# Reading the interface between a minibinder and a Flavobacterium lipoprotein

The target was a lipoprotein from Flavobacterium, or possibly one domain of it, and the starting design was a helical minibinder of 80 residues.

Target sequence: MKRASLLLLLLVLISCTSKKENTTETTPENNTQQDTVKVTEAIVPEENSTTENNDNSTEITNEDYYICYTDDDVPTRVIWIRFAKDGKAQQVKYKGQKEAINVVFVSEETSEGGAHPTIESNYDEIYNGTKNGTYTLTHSGVWDYVTYTREKDQKQFHFTIDHEADPYGKEPCF

Starting design: MTPEEMYELIKELFAEVDFDTAYNLFAQVVEENKESMTEKEYYTWYDFLFYLFRNEVEVEEMSDEEFEELLDEYYEKLKQ

Predicted structure:
């Protein structure tokens, strides 16, 4: 009878996905591509001009789209982000949660480099009325990344677009 | 996987290995056993995973007894 072995074996069985080693180092610095989305960066100073009932009272439209991302180190941590037609993120939802979490646009910057520019956007996460962290979205060519910076300790979590989950689709992947 | 089996697994994981490893293994087990859980069980354990993700700093400072009390709160939801 080997209970300790069975426990380790079960853990190993899952290990094919659990790996924290890697950040493979491959690479974030990807080649950028395509810069078309020169968004007007939404200059709108978010809260004042919106008075809050504007932004969130407007519902999901049929022009909204979704991108799904997987945590680079925790494969079961999956999120989707819903975007309005203008490319601004509206909500983030974590797999397994009942409700999505609203985000508020903070800033956007486009940097040159390589074949296409990189667009980096920052959003504050508001959960239960409190800022819990910041999402930094990076778009470069066909690659999209999200870095969540947790407010309590500044720990960062890195997510990469899941190209197999119908990116830019009309429905979320979960 | 029964709720009691999951409870004991979580308690052992978070007592025996570092937080990130325990978290990853807990999340993997929940996902791999989704079909043997009720929806209530599945979402309750994901709620706990999300709590752990948001509150890692506080959880890492807990004694084993404090962690077990936290785990009990989620386990009690399954008994209702």
């Amino acid at each position: 009878m080997k209970r300790a072995s069975l426990l380790l074996l079960l853990l190993v069985l899952i290990s094919c996905t659990s790996k924290k080693e890697n950040t493979t180092e491959t690479t974030p610095e990807n080649n950028t591509q395509q810069d078309t989305v020169k968004v007007t960066e939404a200059i709108v100073p978010e809260e004042n001009s919106t008075t809050e009932n504007n932004d969130n009272s407007t519902e999901i439209t049929n022009e909204d789209y979704y991108i799904c991302y997987t945590d680079d180190d925790v494969p079961t941590r999956v999120i989707w982000i819903r975007f309005a037609k203008d490319g601004k993120a509206q909500q983030v939802k974590y797999k397994g949660q009942k409700e999505a979490i609203n985000v508020v646009f903070v800033s956007e910057e486009t940097s040159e480099g390589g074949a296409h520019p990189t667009i980096e956007s920052n959003y504050d996460e508001i959960y239960n009325g409190t800022k819990n962290g910041t999402y930094t979205l990076t778009h470069s060519g066909v690659w999209d990344y999200v870095t969540y910076t947790r407010e309590k300790d500044q720990k960062q979590f890195h997510f990469t677009i899941d190209h197999e989950a119908d990116p830019y689709g009309k429905e979320p992947c979960f | 996987m029964t709720p009691e089996e999951m409870y004991e697994l979580i308690k052992e994981l978070f007592a025996e290995v570092d937080f990130d490893t325990a978290y990853n293994l807990f999340a993997q087990v929940v996902e791999e056993n989704k079909e043997s859980m009720t929806e209530k069980e599945y979402y309750t354990w994901y709620d706990f995973l999300f709590y752990l993700f948001r509150n890692e700093v506080e959880v890492e400072e807990m004694s084993d007894e404090e962690f077990e009390e936290l785990l009990d709160e989620y386990y009690e939801k399954l008994k209702q």

The binder met the target with its second and third helices. Helix 2 lay along the target loop containing Val74 and Thr76, with salt bridges from binder Asp20 to target Lys155 and from binder Glu31 to target Lys95. Helix 3 set Tyr43, Tyr46, Phe50 and Phe53 against the target's Tyr94 to Gln97 stretch and neighboring strands. Its polar end reached target Glu125, Arg150, Lys152 and Lys155.

Every structure and binding outcome here was computed, and nothing was measured. A script chose the mutations, and each mutant was built from and compared with the working design, the best one so far.

## 1. Gln28Thr

Gln28Thr was predicted to bind about as well as the starting design, which remained the working design. In helix 2, the glutamine had hydrogen-bonded to target Thr17, whereas the shorter threonine only grazed target Thr76. That hydrogen bond apparently contributed little.

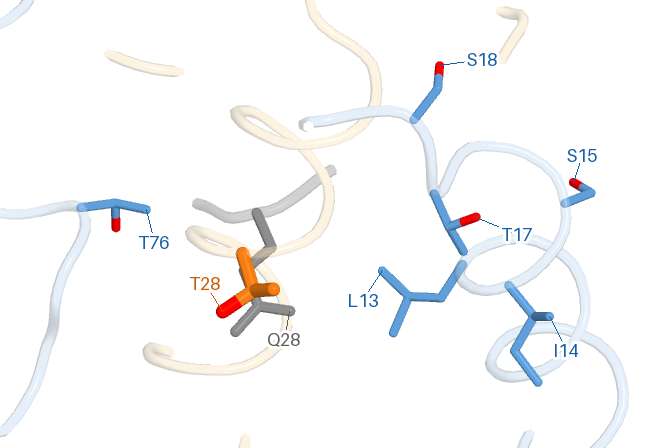
Gln28Thr near target Thr17 and Thr76, with the old side chain gray, the new one orange and target residues blue. Throughout, dashed lines are the polar contacts of just the one model drawn; only those that persist from model to model count as bonds in the text.

## 2. Thr21Glu

The calculation was indifferent to Thr21Glu, and it was not kept. Neither residue at this helix 2 position held a lasting contact with the target, so the added negative charge had no steady partner.

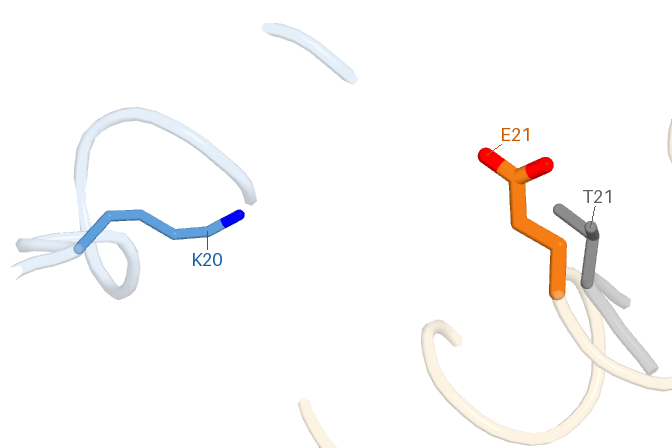
Thr21Glu, shown with target Lys20.

## 3. Val29Leu

Val29Leu came out level in the prediction and was set aside. Like the valine, the larger leucine in helix 2 did not engage the target. Elsewhere, binder Glu58 stopped packing against target Lys152, at no evident cost.

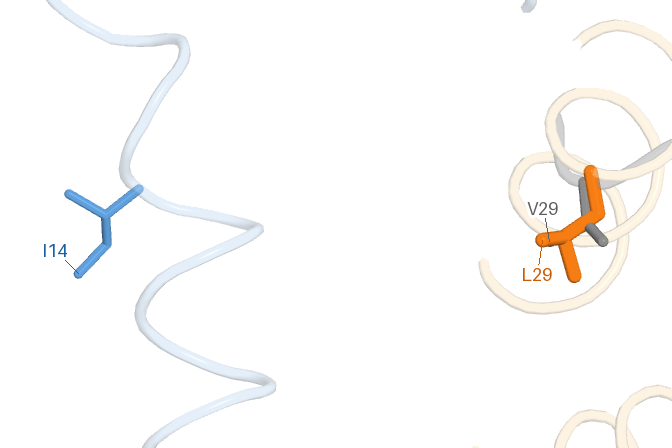
Val29Leu, shown with target Ile14.

## 4. Ala27Lys

Ala27Lys was strongly disfavored by the calculation and was dropped. The alanine in helix 2 had just brushed target Thr76, and the mutant could not be placed reliably on the target. A long, positive side chain may not have fitted so close to that loop, with target Arg77 nearby. A light contact does not necessarily mean spare room.

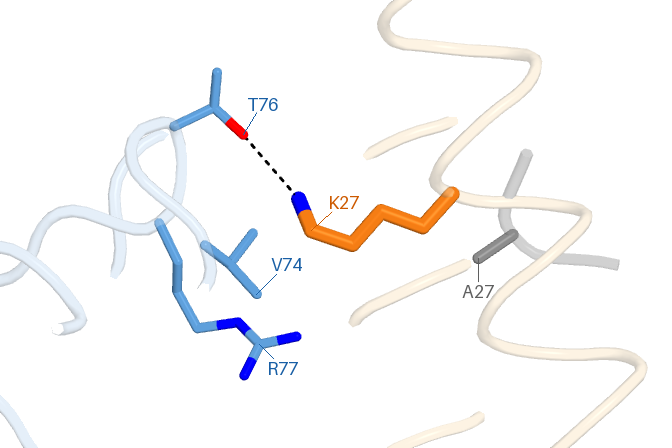
Ala27Lys beside target Val74, Thr76 and Arg77.

## 5. Glu56Tyr

Glu56Tyr was predicted to bind far worse, so the working design stood. The glutamate in helix 3 had rested against target Arg150 and formed salt bridges with it and target Lys155. The mutant yielded no trustworthy complex, plausibly because a neutral, bulky ring could not replace a carboxylate between positive side chains.

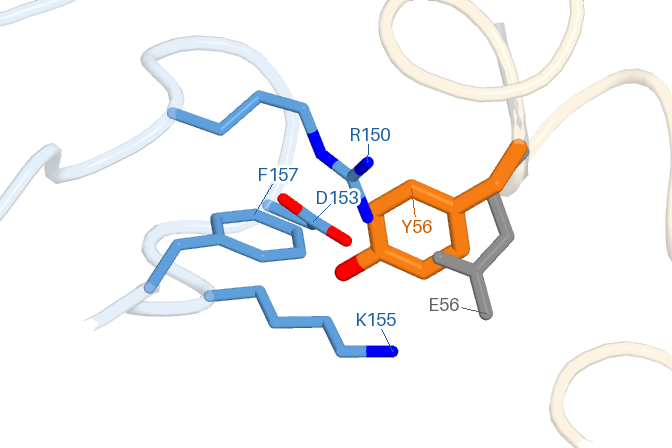
Glu56Tyr laid onto the earlier design's pose, with target Arg150, Asp153, Lys155 and Phe157.

## 6. Val57Pro

Val57Pro came out ahead in the prediction and became the working design. The proline packed against target Asp153, as the valine had, and binder Arg54 gained a backbone hydrogen bond with target Lys152. Proline restricts the backbone and usually disrupts the middle of a helix. Here, near the end of helix 3, it may have steadied a shape that suited the target loop.

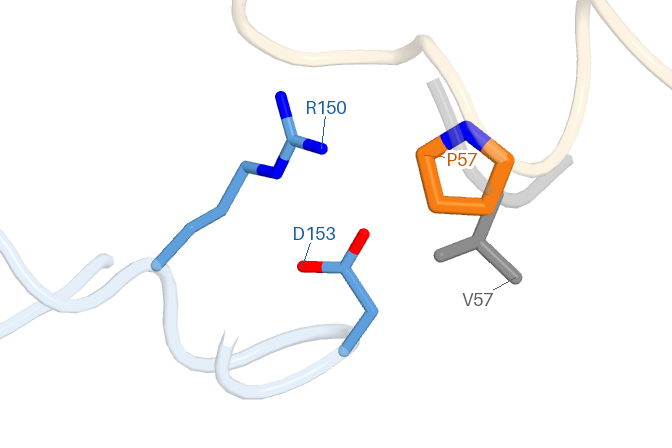
Val57Pro beside target Arg150 and Asp153.

## 7. Tyr23Val

By the score, Tyr23Val was neither superior nor inferior, and the tyrosine stayed. Its ring had reached from helix 2 to target Val74 and Arg77, while valine made only glancing contact with Arg77. Although the ring was clearly in the interface, its packing seemed dispensable.

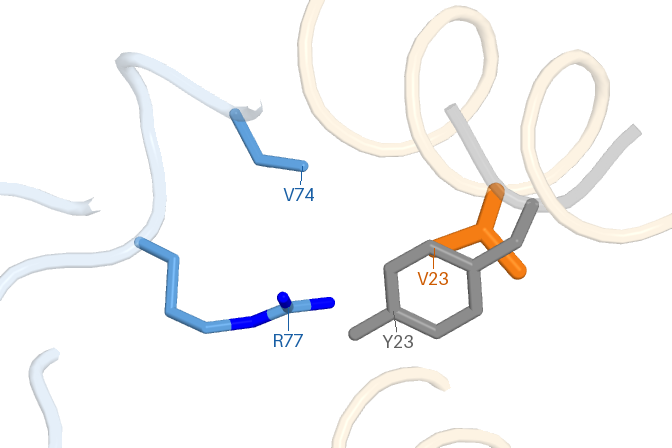
Tyr23Val beside target Val74 and Arg77.

## 8. Phe50Ile

Phe50Ile fell far behind in the prediction and was discarded. From the middle of helix 3, phenylalanine had packed against target Tyr94 and Gln97, but isoleucine reached only Tyr94. Binder Tyr23 also left target Val74, and the backbone hydrogen bonds from binder Tyr46 to target Gln97 and binder Arg54 to target Lys152 disappeared. Hydrophobicity alone was evidently insufficient, and the broad, flat ring probably helped seat the whole binder.

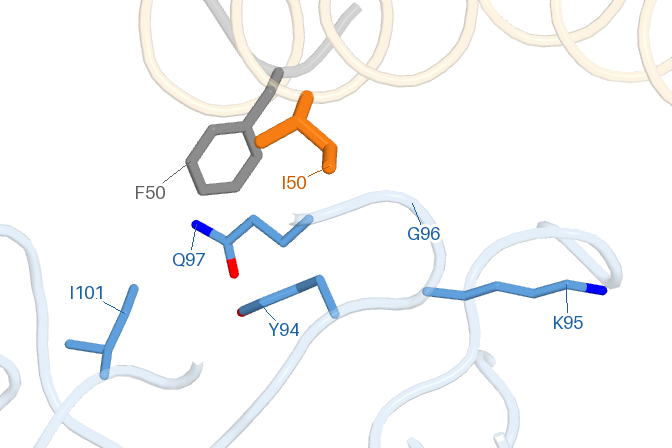
Phe50Ile among target Tyr94, Lys95, Gly96, Gln97 and Ile101.

## 9. Leu13Met + Asp47Lys

Leu13Met + Asp47Lys was inferior by the score, and neither mutation was kept. In helix 1, methionine reached target Leu10, where the binder's leucine had made no regular contact. In helix 3, lysine only skimmed target Gln97, just as aspartate had. The backbone hydrogen bond between binder Arg54 and target Lys152 was lost. Reversing a charge near a lysine-rich target loop could have hurt, but the two mutations were not tested separately.

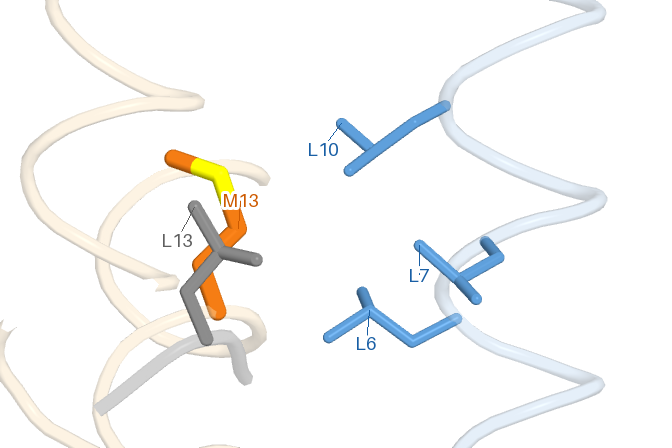
Leu13Met, shown with target Leu6, Leu7 and Leu10.

## 10. Glu16Trp

Glu16Trp left predicted binding essentially unchanged and was not adopted. The glutamate in helix 1 had no steady partner on the target. Tryptophan grazed target Leu6 and the binder shifted, but so light a touch presumably buried little of the large ring.

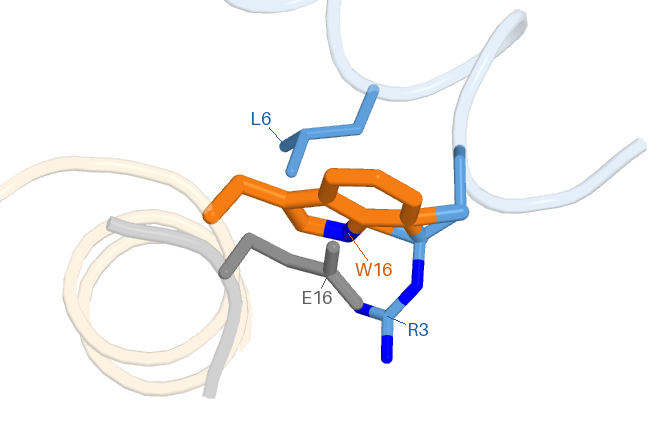
Glu16Trp near target Arg3 and Leu6.

## 11. Glu56Tyr

Glu56Tyr, now made alongside Pro57, was again heavily disfavored by the calculation and rejected. This time the tyrosine packed against target Arg150 and Asp153, without the glutamate's salt bridges to target Arg150 and Lys155. The binder moved, bringing its Tyr42 and Phe50 against target Gly96. Meanwhile, binder Tyr23 left target Val74 and Arg77, and binder Tyr46 lost its backbone hydrogen bond with target Gln97. New packing apparently could not compensate for the missing charge.

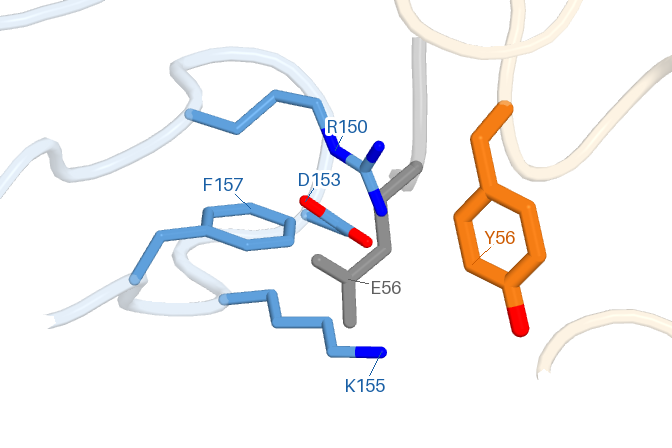
Glu56Tyr among target Arg150, Asp153, Lys155 and Phe157.

## 12. Asp18Pro + Asn24Asp

Asp18Pro + Asn24Asp was predicted to bind better, and both mutations joined Pro57 in the working design. Position 18, in the loop before helix 2, had no steady target contact before or after. At position 24, aspartate kept the asparagine's packing against target Val74 and added hydrogen bonds to the backbone and side chain of target Thr76. As the binder shifted, its Ala27 settled against Thr76 and its Glu31 lost the salt bridge to target Lys95.

A carboxylate is a good acceptor for a backbone NH and a threonine hydroxyl, which offers a plausible explanation. However, proline may also have helped by stiffening the binder's loop, so neither mutation can take the credit alone.

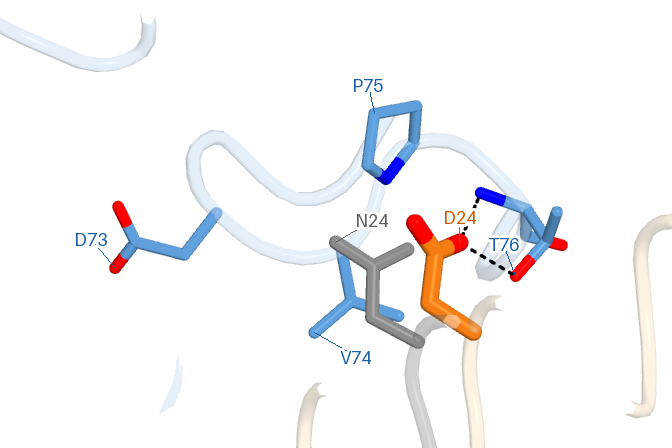
Asn24Asp beside target Asp73, Val74, Pro75 and Thr76.

## 13. Tyr43Thr

Tyr43Thr came out behind in the prediction, so the tyrosine was retained. Early in helix 3, its ring had covered target Gly96 and Lys98. Threonine held neither contact, and the binder shifted. Glycine leaves the backbone exposed for a flat ring to lie on, and threonine was probably too short to reach it.

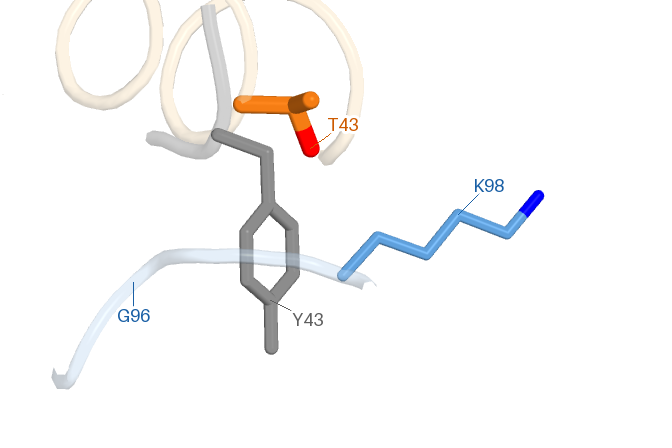
Tyr43Thr beside target Gly96 and Lys98.

## 14. Tyr46Met

The calculation disfavored Tyr46Met, and it was not carried forward. The tyrosine in helix 3 had packed against target Lys95 and Gly96. Methionine kept Gly96 and made a backbone hydrogen bond with target Gln97, but lost Lys95.

In the altered pose, binder Tyr23 hydrogen-bonded to target Arg77 and binder Glu31 packed against target Thr76. However, binder Asp24 lost its hold on target Val74 and Thr76, and binder Glu56 approached the like-charged target Asp153. The ring may therefore have helped to align both helices.

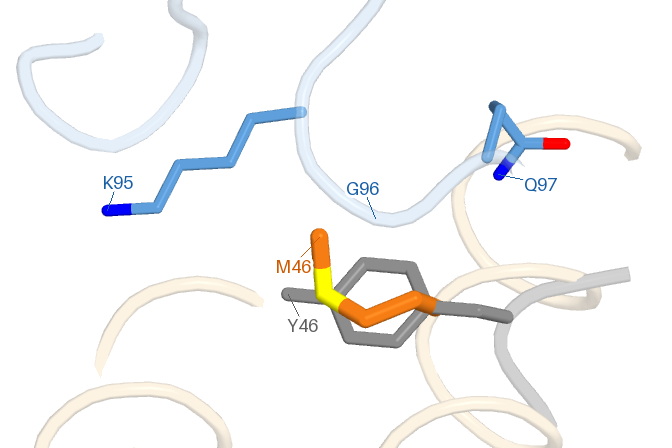
Tyr46Met beside target Lys95, Gly96 and Gln97.

## 15. Glu31Tyr

Glu31Tyr was far inferior by the score and was abandoned. The glutamate in helix 2 had by now only a faint contact with target Lys95. Tyrosine packed against target Lys95 and Gly96 and hydrogen-bonded to their backbone, but the binder moved. Its Tyr23 left target Val74, its Ala27 left target Thr76, and its Arg54 lost the backbone hydrogen bond with target Lys152. The bulky ring seems to have gained local contacts at the expense of the overall fit.

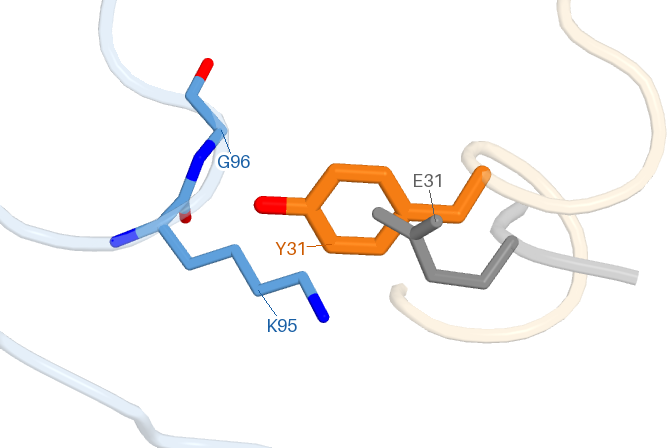
Glu31Tyr beside target Lys95 and Gly96.

## 16. Phe53Tyr + Glu56Lys

Predicted binding was much worse for Phe53Tyr + Glu56Lys, and the working design was unchanged. Phe53 in helix 3 had nestled among target Arg77, Tyr94, Tyr148 and Phe157, with a backbone hydrogen bond to target Arg150. Glu56 had paired with target Arg150 and Lys155. No dependable pose emerged for the mutant. Lysine would face like charges, consistent with the earlier cost of removing this glutamate. The tyrosine's hydroxyl might also have crowded the pocket, but its effect was not isolated.

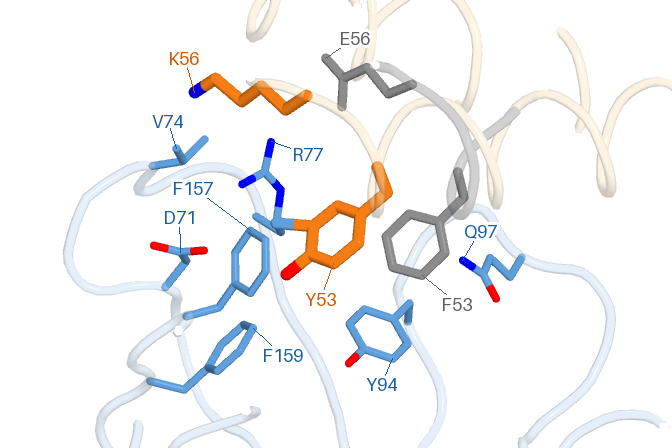
Phe53Tyr + Glu56Lys, shown with target residues including Arg77, Tyr94 and Phe157.

## 17. Leu13Val

Leu13Val tied with the working design in the prediction and was left out. Neither side chain in helix 1 engaged the target consistently. The binder shifted and its Arg54 lost the backbone hydrogen bond with target Lys152, suggesting that this bond alone did not decide the earlier outcomes.

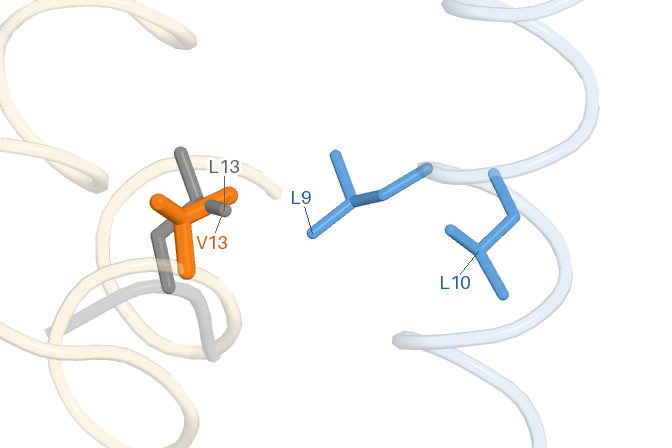
Leu13Val, shown with target Leu9 and Leu10.

## The final design

The best design carried Asp18Pro + Asn24Asp + Val57Pro. It was predicted to bind far better than the starting design, with a confidently modelled interface.

Final design: MTPEEMYELIKELFAEVPFDTAYDLFAQVVEENKESMTEKEYYTWYDFLFYLFRNEPEVEEMSDEEFEELLDEYYEKLKQ

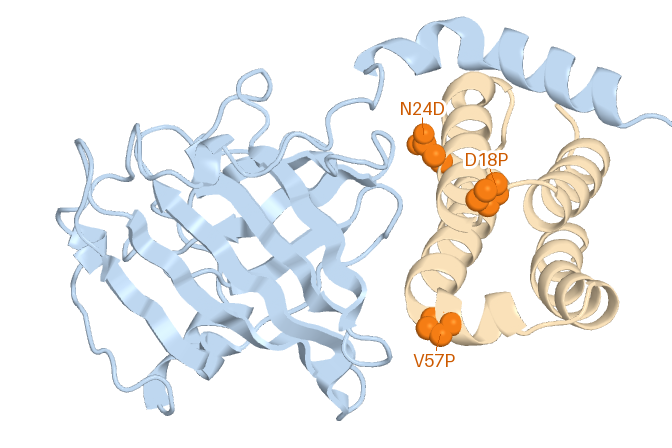
The final complex, with the target pale blue, the binder pale orange and side chains that differ from the start as orange spheres.

## What this target wants from a binder

The predictions favored an aromatic face on helix 3, with binder Tyr43 and Tyr46 over the target loop around Gly96 and binder Phe50 against target Tyr94 and Gln97. Each did worse with the non-aromatic replacement tried. Binder Phe53 filled the neighboring aromatic pocket, though it was never changed alone.

At the end of that helix, the predictions favored glutamate at binder position 56, facing target Arg150 and Lys155, and proline at 57. Binder Arg54 paired with target Glu125, and binder Asn55 and Glu58 with target Lys152, but these positions went untested. On helix 2, the favored arrangement was a small Ala27 and a hydrogen-bonding Asp24 against target Thr76, the latter supported only together with Pro18.

The changes to avoid were a long, positive side chain at binder position 27, a bulky ring at 31 and loss of the negative charge at 56. Single substitutions at binder positions 13, 16, 21, 23, 28 and 29 made little difference. Overall, the predictions favored preserving the aromatic seating and charge pairing, and new contacts did not pay when they disturbed that fit.